Mutating a nanobody against a stress-response A/B barrel protein

The target is a stress-response A/B barrel domain-containing protein from the DPANN group.

Target sequence: MYIHIALFKWKQNVTTAQIKKTLQSIKKLKTKIKGVTSIYCGKNVHKMAKGFTHGAVIIAENKSALTSYRKHVDHIQIAETVIATTKDGLGFDFEDSQI

Starting nanobody, numbered sequentially along the chain: QVQLVESVGGLVQPGDSLRLSCAASGPTSSIYNMAWFRQVPGKEREFVSHISRKGYTRYADSVEGRFTISRDSAKRTVYLQMNTLAPEDTAAYYCAAADPGKEFFSEDDEDDSWGQGTLVTVSS

Backbone model:
Amino acid sequence: MYIHIALFKWKQNVTTAQIKKTLQSIKKLKTKIKGVTSIYCGKNVHKMAKGFTHGAVIIAENKSALTSYRKHVDHIQIAETVIATTKDGLGFDFEDSQI
Amino acid sequence: QVQLVESVGGLVQPGDSLRLSCAASGPTSSIYNMAWFRQVPGKEREFVSHISRKGYTRYADSVEGRFTISRDSAKRTVYLQMNTLAPEDTAAYYCAAADPGKEFFSEDDEDDSWGQGTLVTVSS
């Protein structure tokens, strides 16, 4: 099981509606990509997060499924929006049970 | 994989400007997202700037307003215009390329391409 975490710090002029639309578009990718088993998106409930207010967690069967997620045409369009609307971000990938 | 070659850096004085270029070659180099990173010896590489294939840009706080990233698709080249240089801008500067689905770069992602780096020194 392979897990991708994304954390988002939004640009100052980005609205809650824009953020919600982007995260909802990410969630819809679950049904479009073979081997992606779950997608969770949400707002950080803590204030002391260095300005990272939202996150997404993508759970996949393997690394190949996460590669398909990243390369999917709909994800590429979402990535353009993320680049345009975020000031900073962090991607963090790990395989479950690799310690 | 795209091959990346940075221009020669330089030794400059505080307040000077310098323009770096990074030439990309390979079958799909024009559709890649491009970035500049920098590294001071003994520290991790740090993000400087990013430009998407559609031209959207992002800047680190430390360089915003002073540095400008741009690209020329016809020449397969990305540029970093560095204005108002200060001693803290001294570093090895690296060009990077990733596929268009990559919003955030990682120096240890095997799918990303990196240049060899070029040294920029701002005298103190």
């Amino acid at each position: 099981m392979y897990i991708h975490i994304a954390l988002f710090k939004w640009k100052q002029n980005v609205t809650t509606a824009q953020i919600k639309k982007t995260l909802q578009s990410i969630k819809k990718l679950k049904t479009k990509i073979k081997g992606v088993t779950s997608i969770y998106c949400g707002k950080n409930v803590h204030k002391m997060a260095k300005g990272f207010t939202h996150g997404a967690v993508i759970i996949a069967e393997n690394k190949s499924a996460l590669t398909s997620y990243r390369k999917h045409v709909d994800h590429i369009q979402i990535a353009e929006t993320v680049i345009a609307t975020t000031k900073d971000g962090l991607g963090f990938d790990f395989e479950d049970s690799q310690i | 994989q795209v091959q990346l070659v940075e221009s020669v850096g330089g030794l400059v004085q505080p307040g000077d400007s310098l323009r770096l270029s990074c030439a990309a070659s390979g079958p799909t180099s024009s559709i890649y997202n491009m970035a500049w990173f920098r590294q001071v010896p003994g520290k991790e590489r740090e993000f400087v700037s990013h430009i998407s294939r559609k031209g959207y840009t992002r800047y680190a706080d430390s360089v915003e307003g002073r540095f400008t990233i741009s690209r020329d698709s016809a020449k397969r080249t990305v540029y970093l215009q560095m204005n108002t240089l200060a001693p803290e801008d001294t570093a090895a500067y690296y060009c990077a390329a990733a596929d268009p689905g990559k919003e955030f770069f990682s120096e240890d992602d095997e799918d990303d391409s990196w240049g060899q780096g070029t040294l920029v020194t701002v005298s103190s």

All structures and outcomes here are model predictions, not experimental results.

What does G101N, in the nanobody's CDR3, do to the starting design?

Prediction: A large loss of binding. The backbone of G101 hydrogen bonds to target H75. Asparagine instead lies against target R70, K71 and I76, and binder D99 and D111 lose their salt bridges to R70. A side chain here probably disrupts the loop's close fit against the target helix.

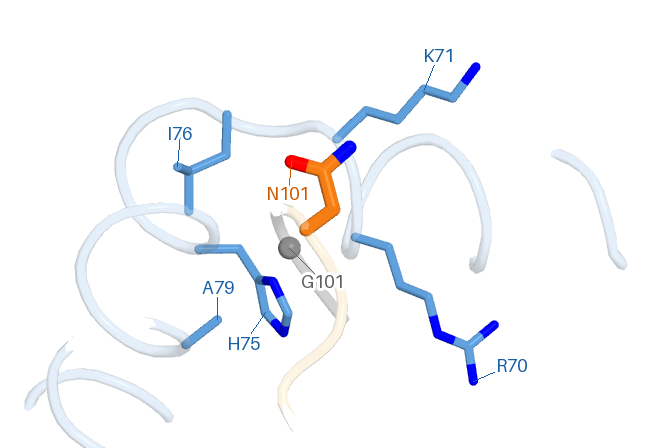
G101N beside target R70, K71, H75 and I76, with the old residue gray, the new one orange and the target blue. Only one of the repeated predictions is pictured each time, with dashes for its possible hydrogen bonds; a bond that most other predictions lack is treated as absent in the text.

How do N33D in CDR1 and D99T and F104Y in CDR3 fare together?

Prediction: They are expected to impair binding. D33 brings a negative charge near target E80, and T99 gives up salt bridges to target R70 and K71. Where F104 touches target F8, V82, G89 and L90, the more polar tyrosine keeps only G89. Any of the three could be responsible.

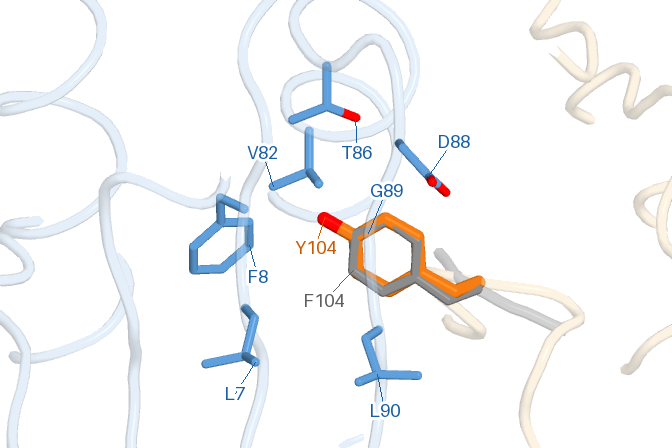
F104Y among target F8, V82, G89 and L90.

What about H50L in CDR2 with D99E and K102Y in CDR3?

Prediction: Computed binding hardly changes, so the starting sequence remains the working design. L50 loosens the contact with target I83, and E99 bridges to target K71 but not R70. Y102 rests against both of those basic residues, perhaps offsetting the losses.

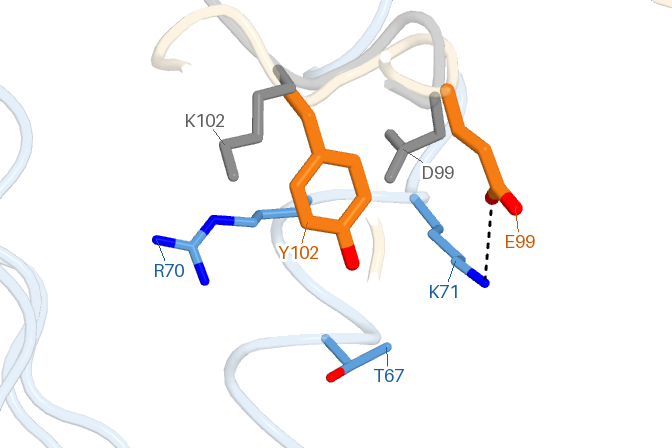
K102Y and D99E near target T67, R70 and K71.

What follows from S52L in CDR2?

Prediction: The mutation is predicted to impair binding severely. S52 hydrogen bonds to target E80 and sits against I83. Leucine lacks the hydroxyl and may be too bulky, but the candidate has no reliable modelled pose in which to check this.

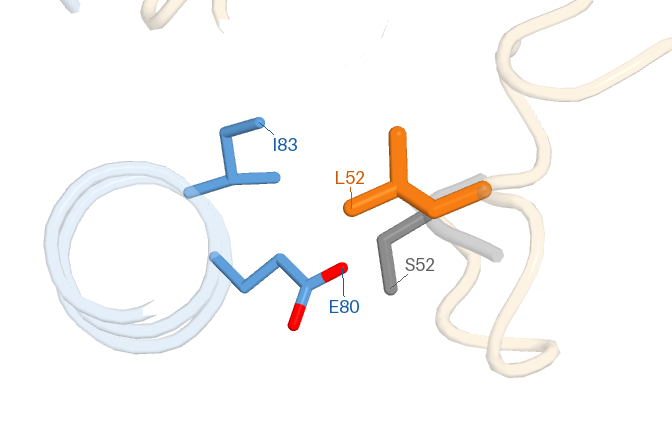
S52L with target E80 and I83.

How does the neighboring mutation R53L fare?

Prediction: It is predicted to improve binding and enters the working design. The arginine's salt bridge to target E80 gives way to backbone hydrogen bonds with E80 from both binder L53 and K54. Removing the arginine may let CDR2 settle more snugly against the helix.

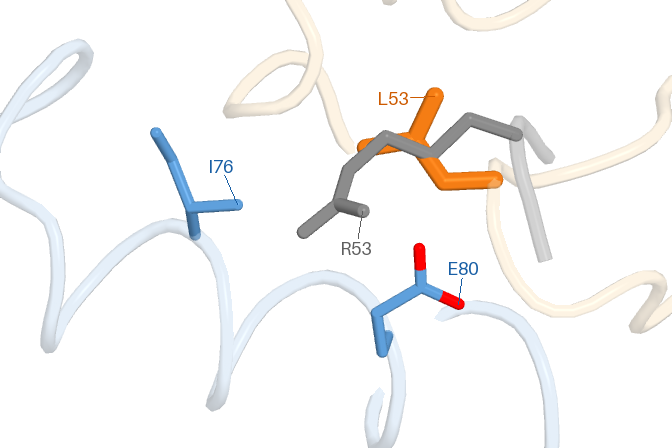
R53L beside target I76 and E80.

What happens when E110R reverses a charge in CDR3?

Prediction: The result is a predicted loss. E110 forms a salt bridge with target K63, whereas arginine finds no lasting partner, plausibly because the two positive charges repel.

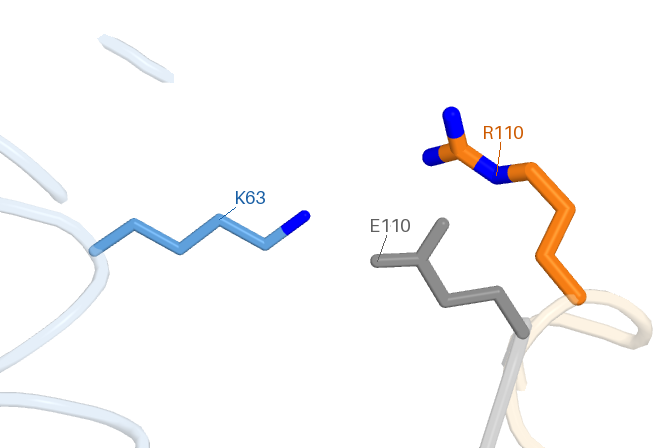
E110R near target K63.

How do R58H and Y59I in CDR2 combine with D99E?

Prediction: Modelled binding stays about level, and none is kept. Like arginine, H58 hydrogen bonds to target T86, and it adds a bond to the backbone of target I83. I59 loses a faint contact with target K87, position 99 switches its salt bridge from target R70 to K71, and binder T57 loses its bond to target K11. These exchanges may cancel out.

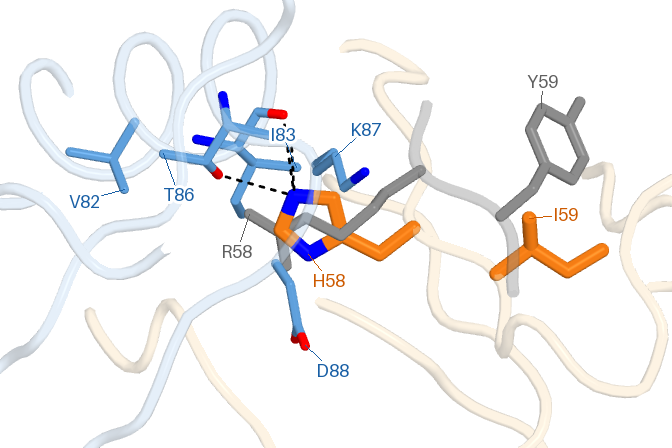
R58H and Y59I with target I83, T86 and K87.

What comes of S52P, Y59W and F104D together?

Prediction: A large predicted loss, with no dependable pose. Proline removes the hydroxyl that bonds to target E80, tryptophan adds bulk near target K87, and aspartate puts a charge where F104 meets hydrophobic target F8, V82 and L90. Their effects cannot be separated.

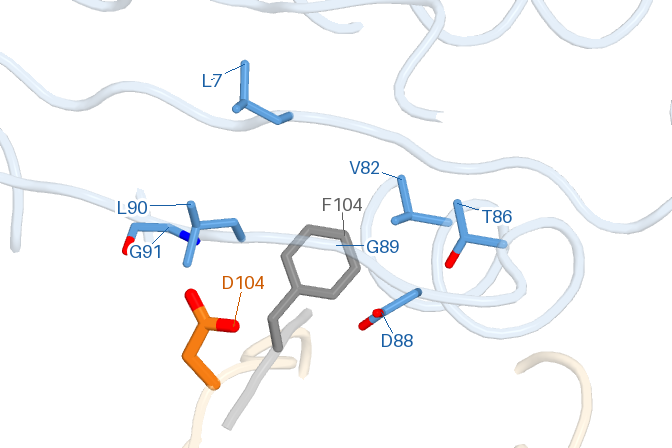
F104D laid onto the earlier design's pose, near target V82, D88, G89 and L90.

What does E103F do in CDR3?

Prediction: A predicted gain, which the working design adopts alongside R53L. Glutamate touches only target A79 and V82. Phenylalanine keeps both and reaches F8, I26, H75 and I78, a largely hydrophobic pocket that seems to suit a ring better than a charge. Binder S106 and E107 also gain contacts along the target strand at L90 and G91.

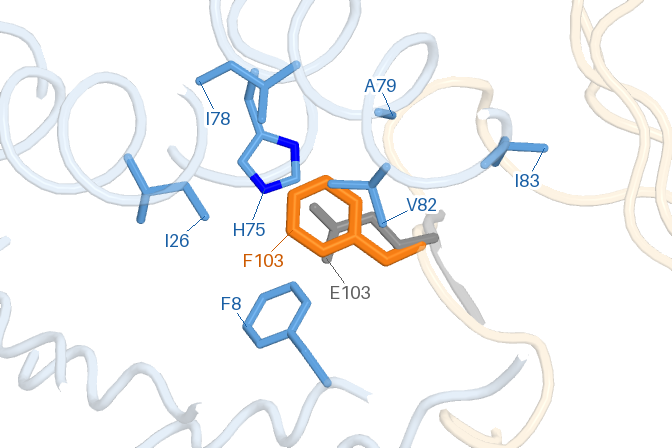
E103F among target F8, I26, H75, I78, A79 and V82.

How does Y56N in CDR2 compare with the working design?

Prediction: Expected binding is much the same, so tyrosine stays. Its ring lies over target E80, I83 and A84. Asparagine still touches the last two and hydrogen bonds to E80, apparently an even trade, while binder D61 loses its salt bridge to target K87.

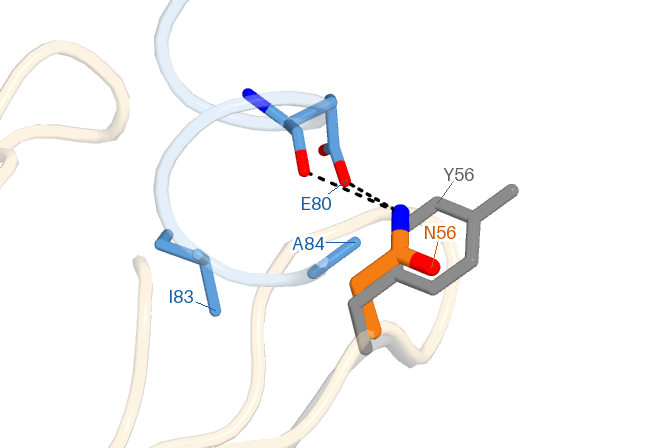
Y56N beside target E80, I83 and A84.

What if Y56N comes with N33T and D99E?

Prediction: The trio is predicted to improve binding, and all three are carried forward. N56 hydrogen bonds to target E80 and touches A84. Position 33 only grazes target I83 before and after, while E99 rests against target K71 without the former salt bridge. Some CDR3 contacts with target L90 and G91 disappear. The contacts do not explain the gain, and no single mutation can be credited.

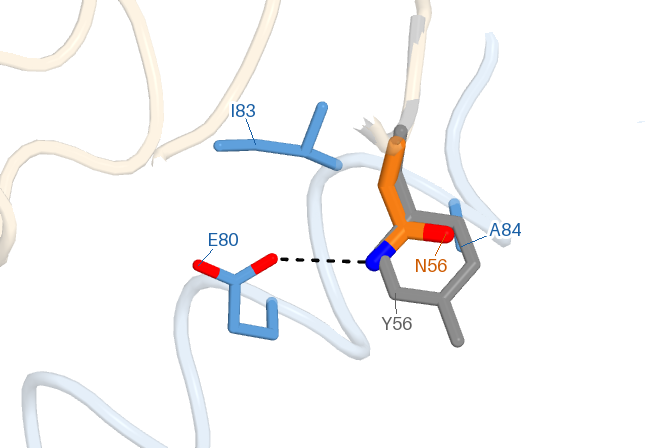
Y56N in this candidate, with target E80, I83 and A84.

What is the effect of F103L?

Prediction: Leucine is predicted to impair binding. It touches target A79, V82 and I83 but no longer reaches F8, I26, H75 or I78, and binder G101 loses its bond to H75. Hydrophobicity alone seems insufficient without the ring's size and reach.

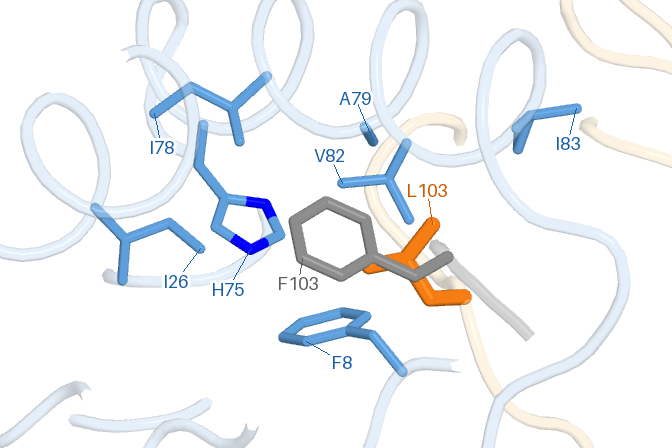
F103L among target F8, I26, A79, V82 and I83.

How does a candidate carrying N56Y, G101L and E107F fare?

Prediction: Computed binding falls sharply, and the pose shifts. L101 trades the backbone bond to target H75 for contacts with A79, V82 and I83. Y56 loses the hydrogen bond to target E80, and F107 leaves target G91. The result echoes G101N, though position 101 is not isolated here.

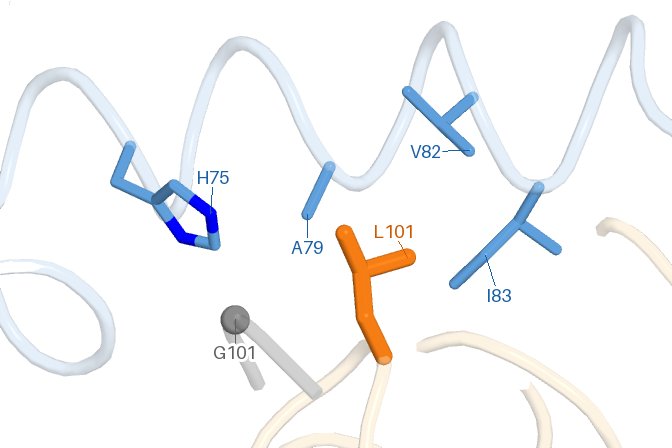
G101L with the old binder laid onto the new pose, near target H75, A79, V82 and I83.

And if N56Y and E107F are joined by T33G instead?

Prediction: Again, a large predicted loss. G33 drops the faint contact with target I83, Y56 rests on target E80 without hydrogen bonding, and F107 has no stable partner. Binder S106 also loses its bond to target G89. Since G101 is intact, the preceding loss need not stem from G101L alone.

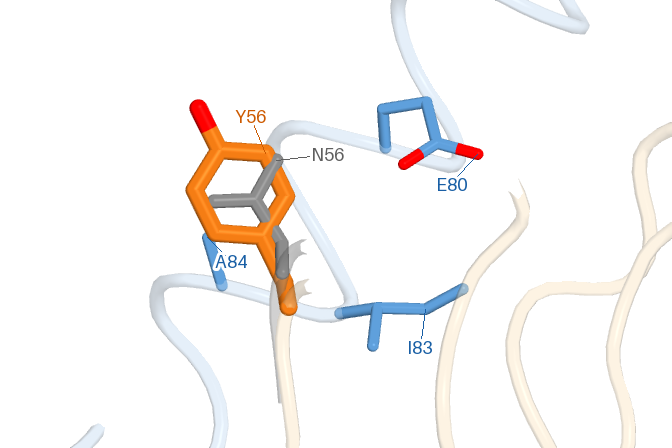
N56Y beside target E80, I83 and A84.

What does L53M change?

Prediction: Modelled binding is essentially unchanged, and leucine stays. Both residues bond to target E80 through the backbone, which suggests that either nonpolar side chain will serve.

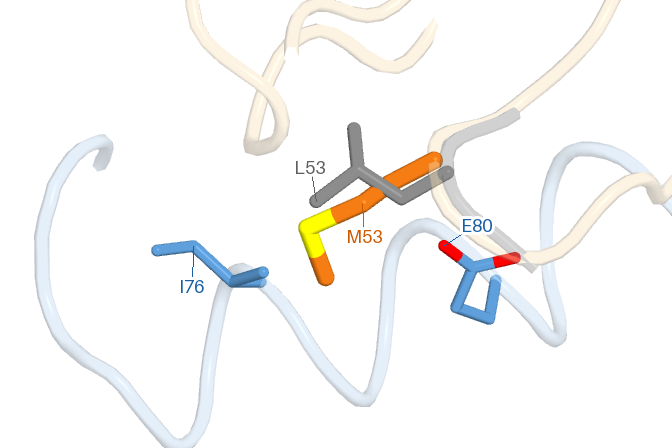
L53M near target I76 and E80.

What happens when E107G removes a CDR3 side chain?

Prediction: There is no clear predicted gain or loss, and E107 is retained. Its contact with target G91 disappears, as do the hydrogen bonds from binder K54 to target Q77 and binder S106 to target G89. Binder F104 regains target L90, which may compensate.

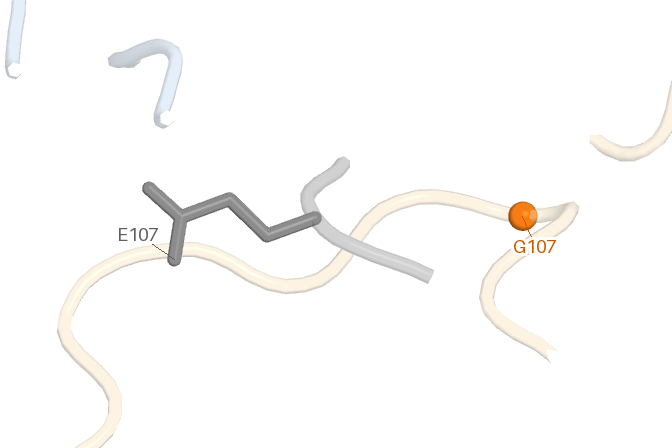
E107G with the old binder laid onto the new pose and no target residue close enough to draw.

How does N56D fare?

Prediction: It is predicted to impair binding greatly. Aspartate still touches target A84 but loses the hydrogen bond to E80, and binder K54 loses its bond to target Q77. Both neutral residues tried here, tyrosine and asparagine, are tolerated, so repulsion from E80 is the likely cause.

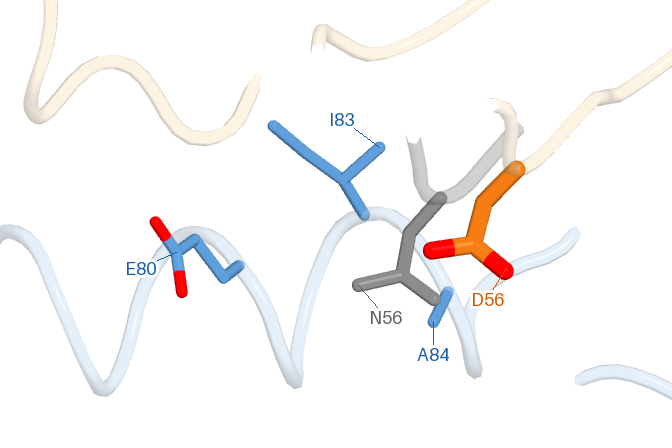
N56D with target E80, I83 and A84.

The best design overall carries N33T, R53L, Y56N, D99E and E103F. It is predicted to bind far better than the starting nanobody, with a confidently modelled interface.

Final sequence: QVQLVESVGGLVQPGDSLRLSCAASGPTSSIYTMAWFRQVPGKEREFVSHISLKGNTRYADSVEGRFTISRDSAKRTVYLQMNTLAPEDTAAYYCAAAEPGKFFFSEDDEDDSWGQGTLVTVSS

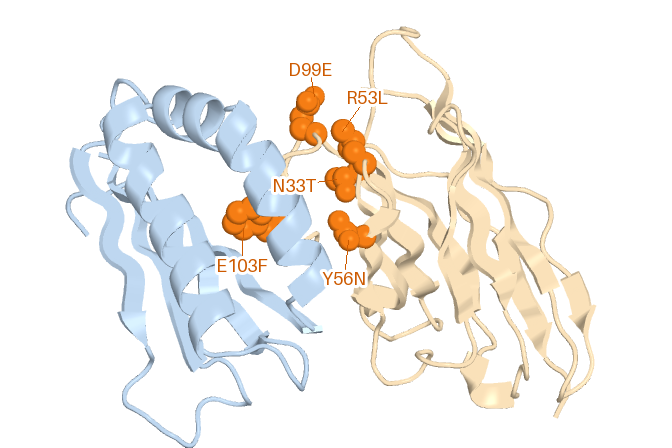
The whole final complex, with the target pale blue, the binder pale orange and side chains that differ from the start as orange spheres.

Against this target, the predictions favor two phenylalanines in CDR3: F103 in the pocket lined by target F8, I26, I78 and V82, and F104 beside target F8, V82 and G89. They also favor glycine at binder position 101, whose backbone bonds to target H75.

In CDR2, they favor hydrogen bonds around target E80, with a small serine at 52, leucine or methionine at 53, and a neutral residue at 56, where asparagine does best in the company of T33 and E99. Binder K54 and R58 add bonds to target Q77 and T86, and framework D61 and E64 pair with target K87.

The predictions argue against negative charge at binder position 56, positive charge at 110, added bulk at 52 or 101, and a smaller side chain at 103. More polar replacements at 104 and phenylalanine at 107 also look unfavorable, though they appear only alongside other mutations.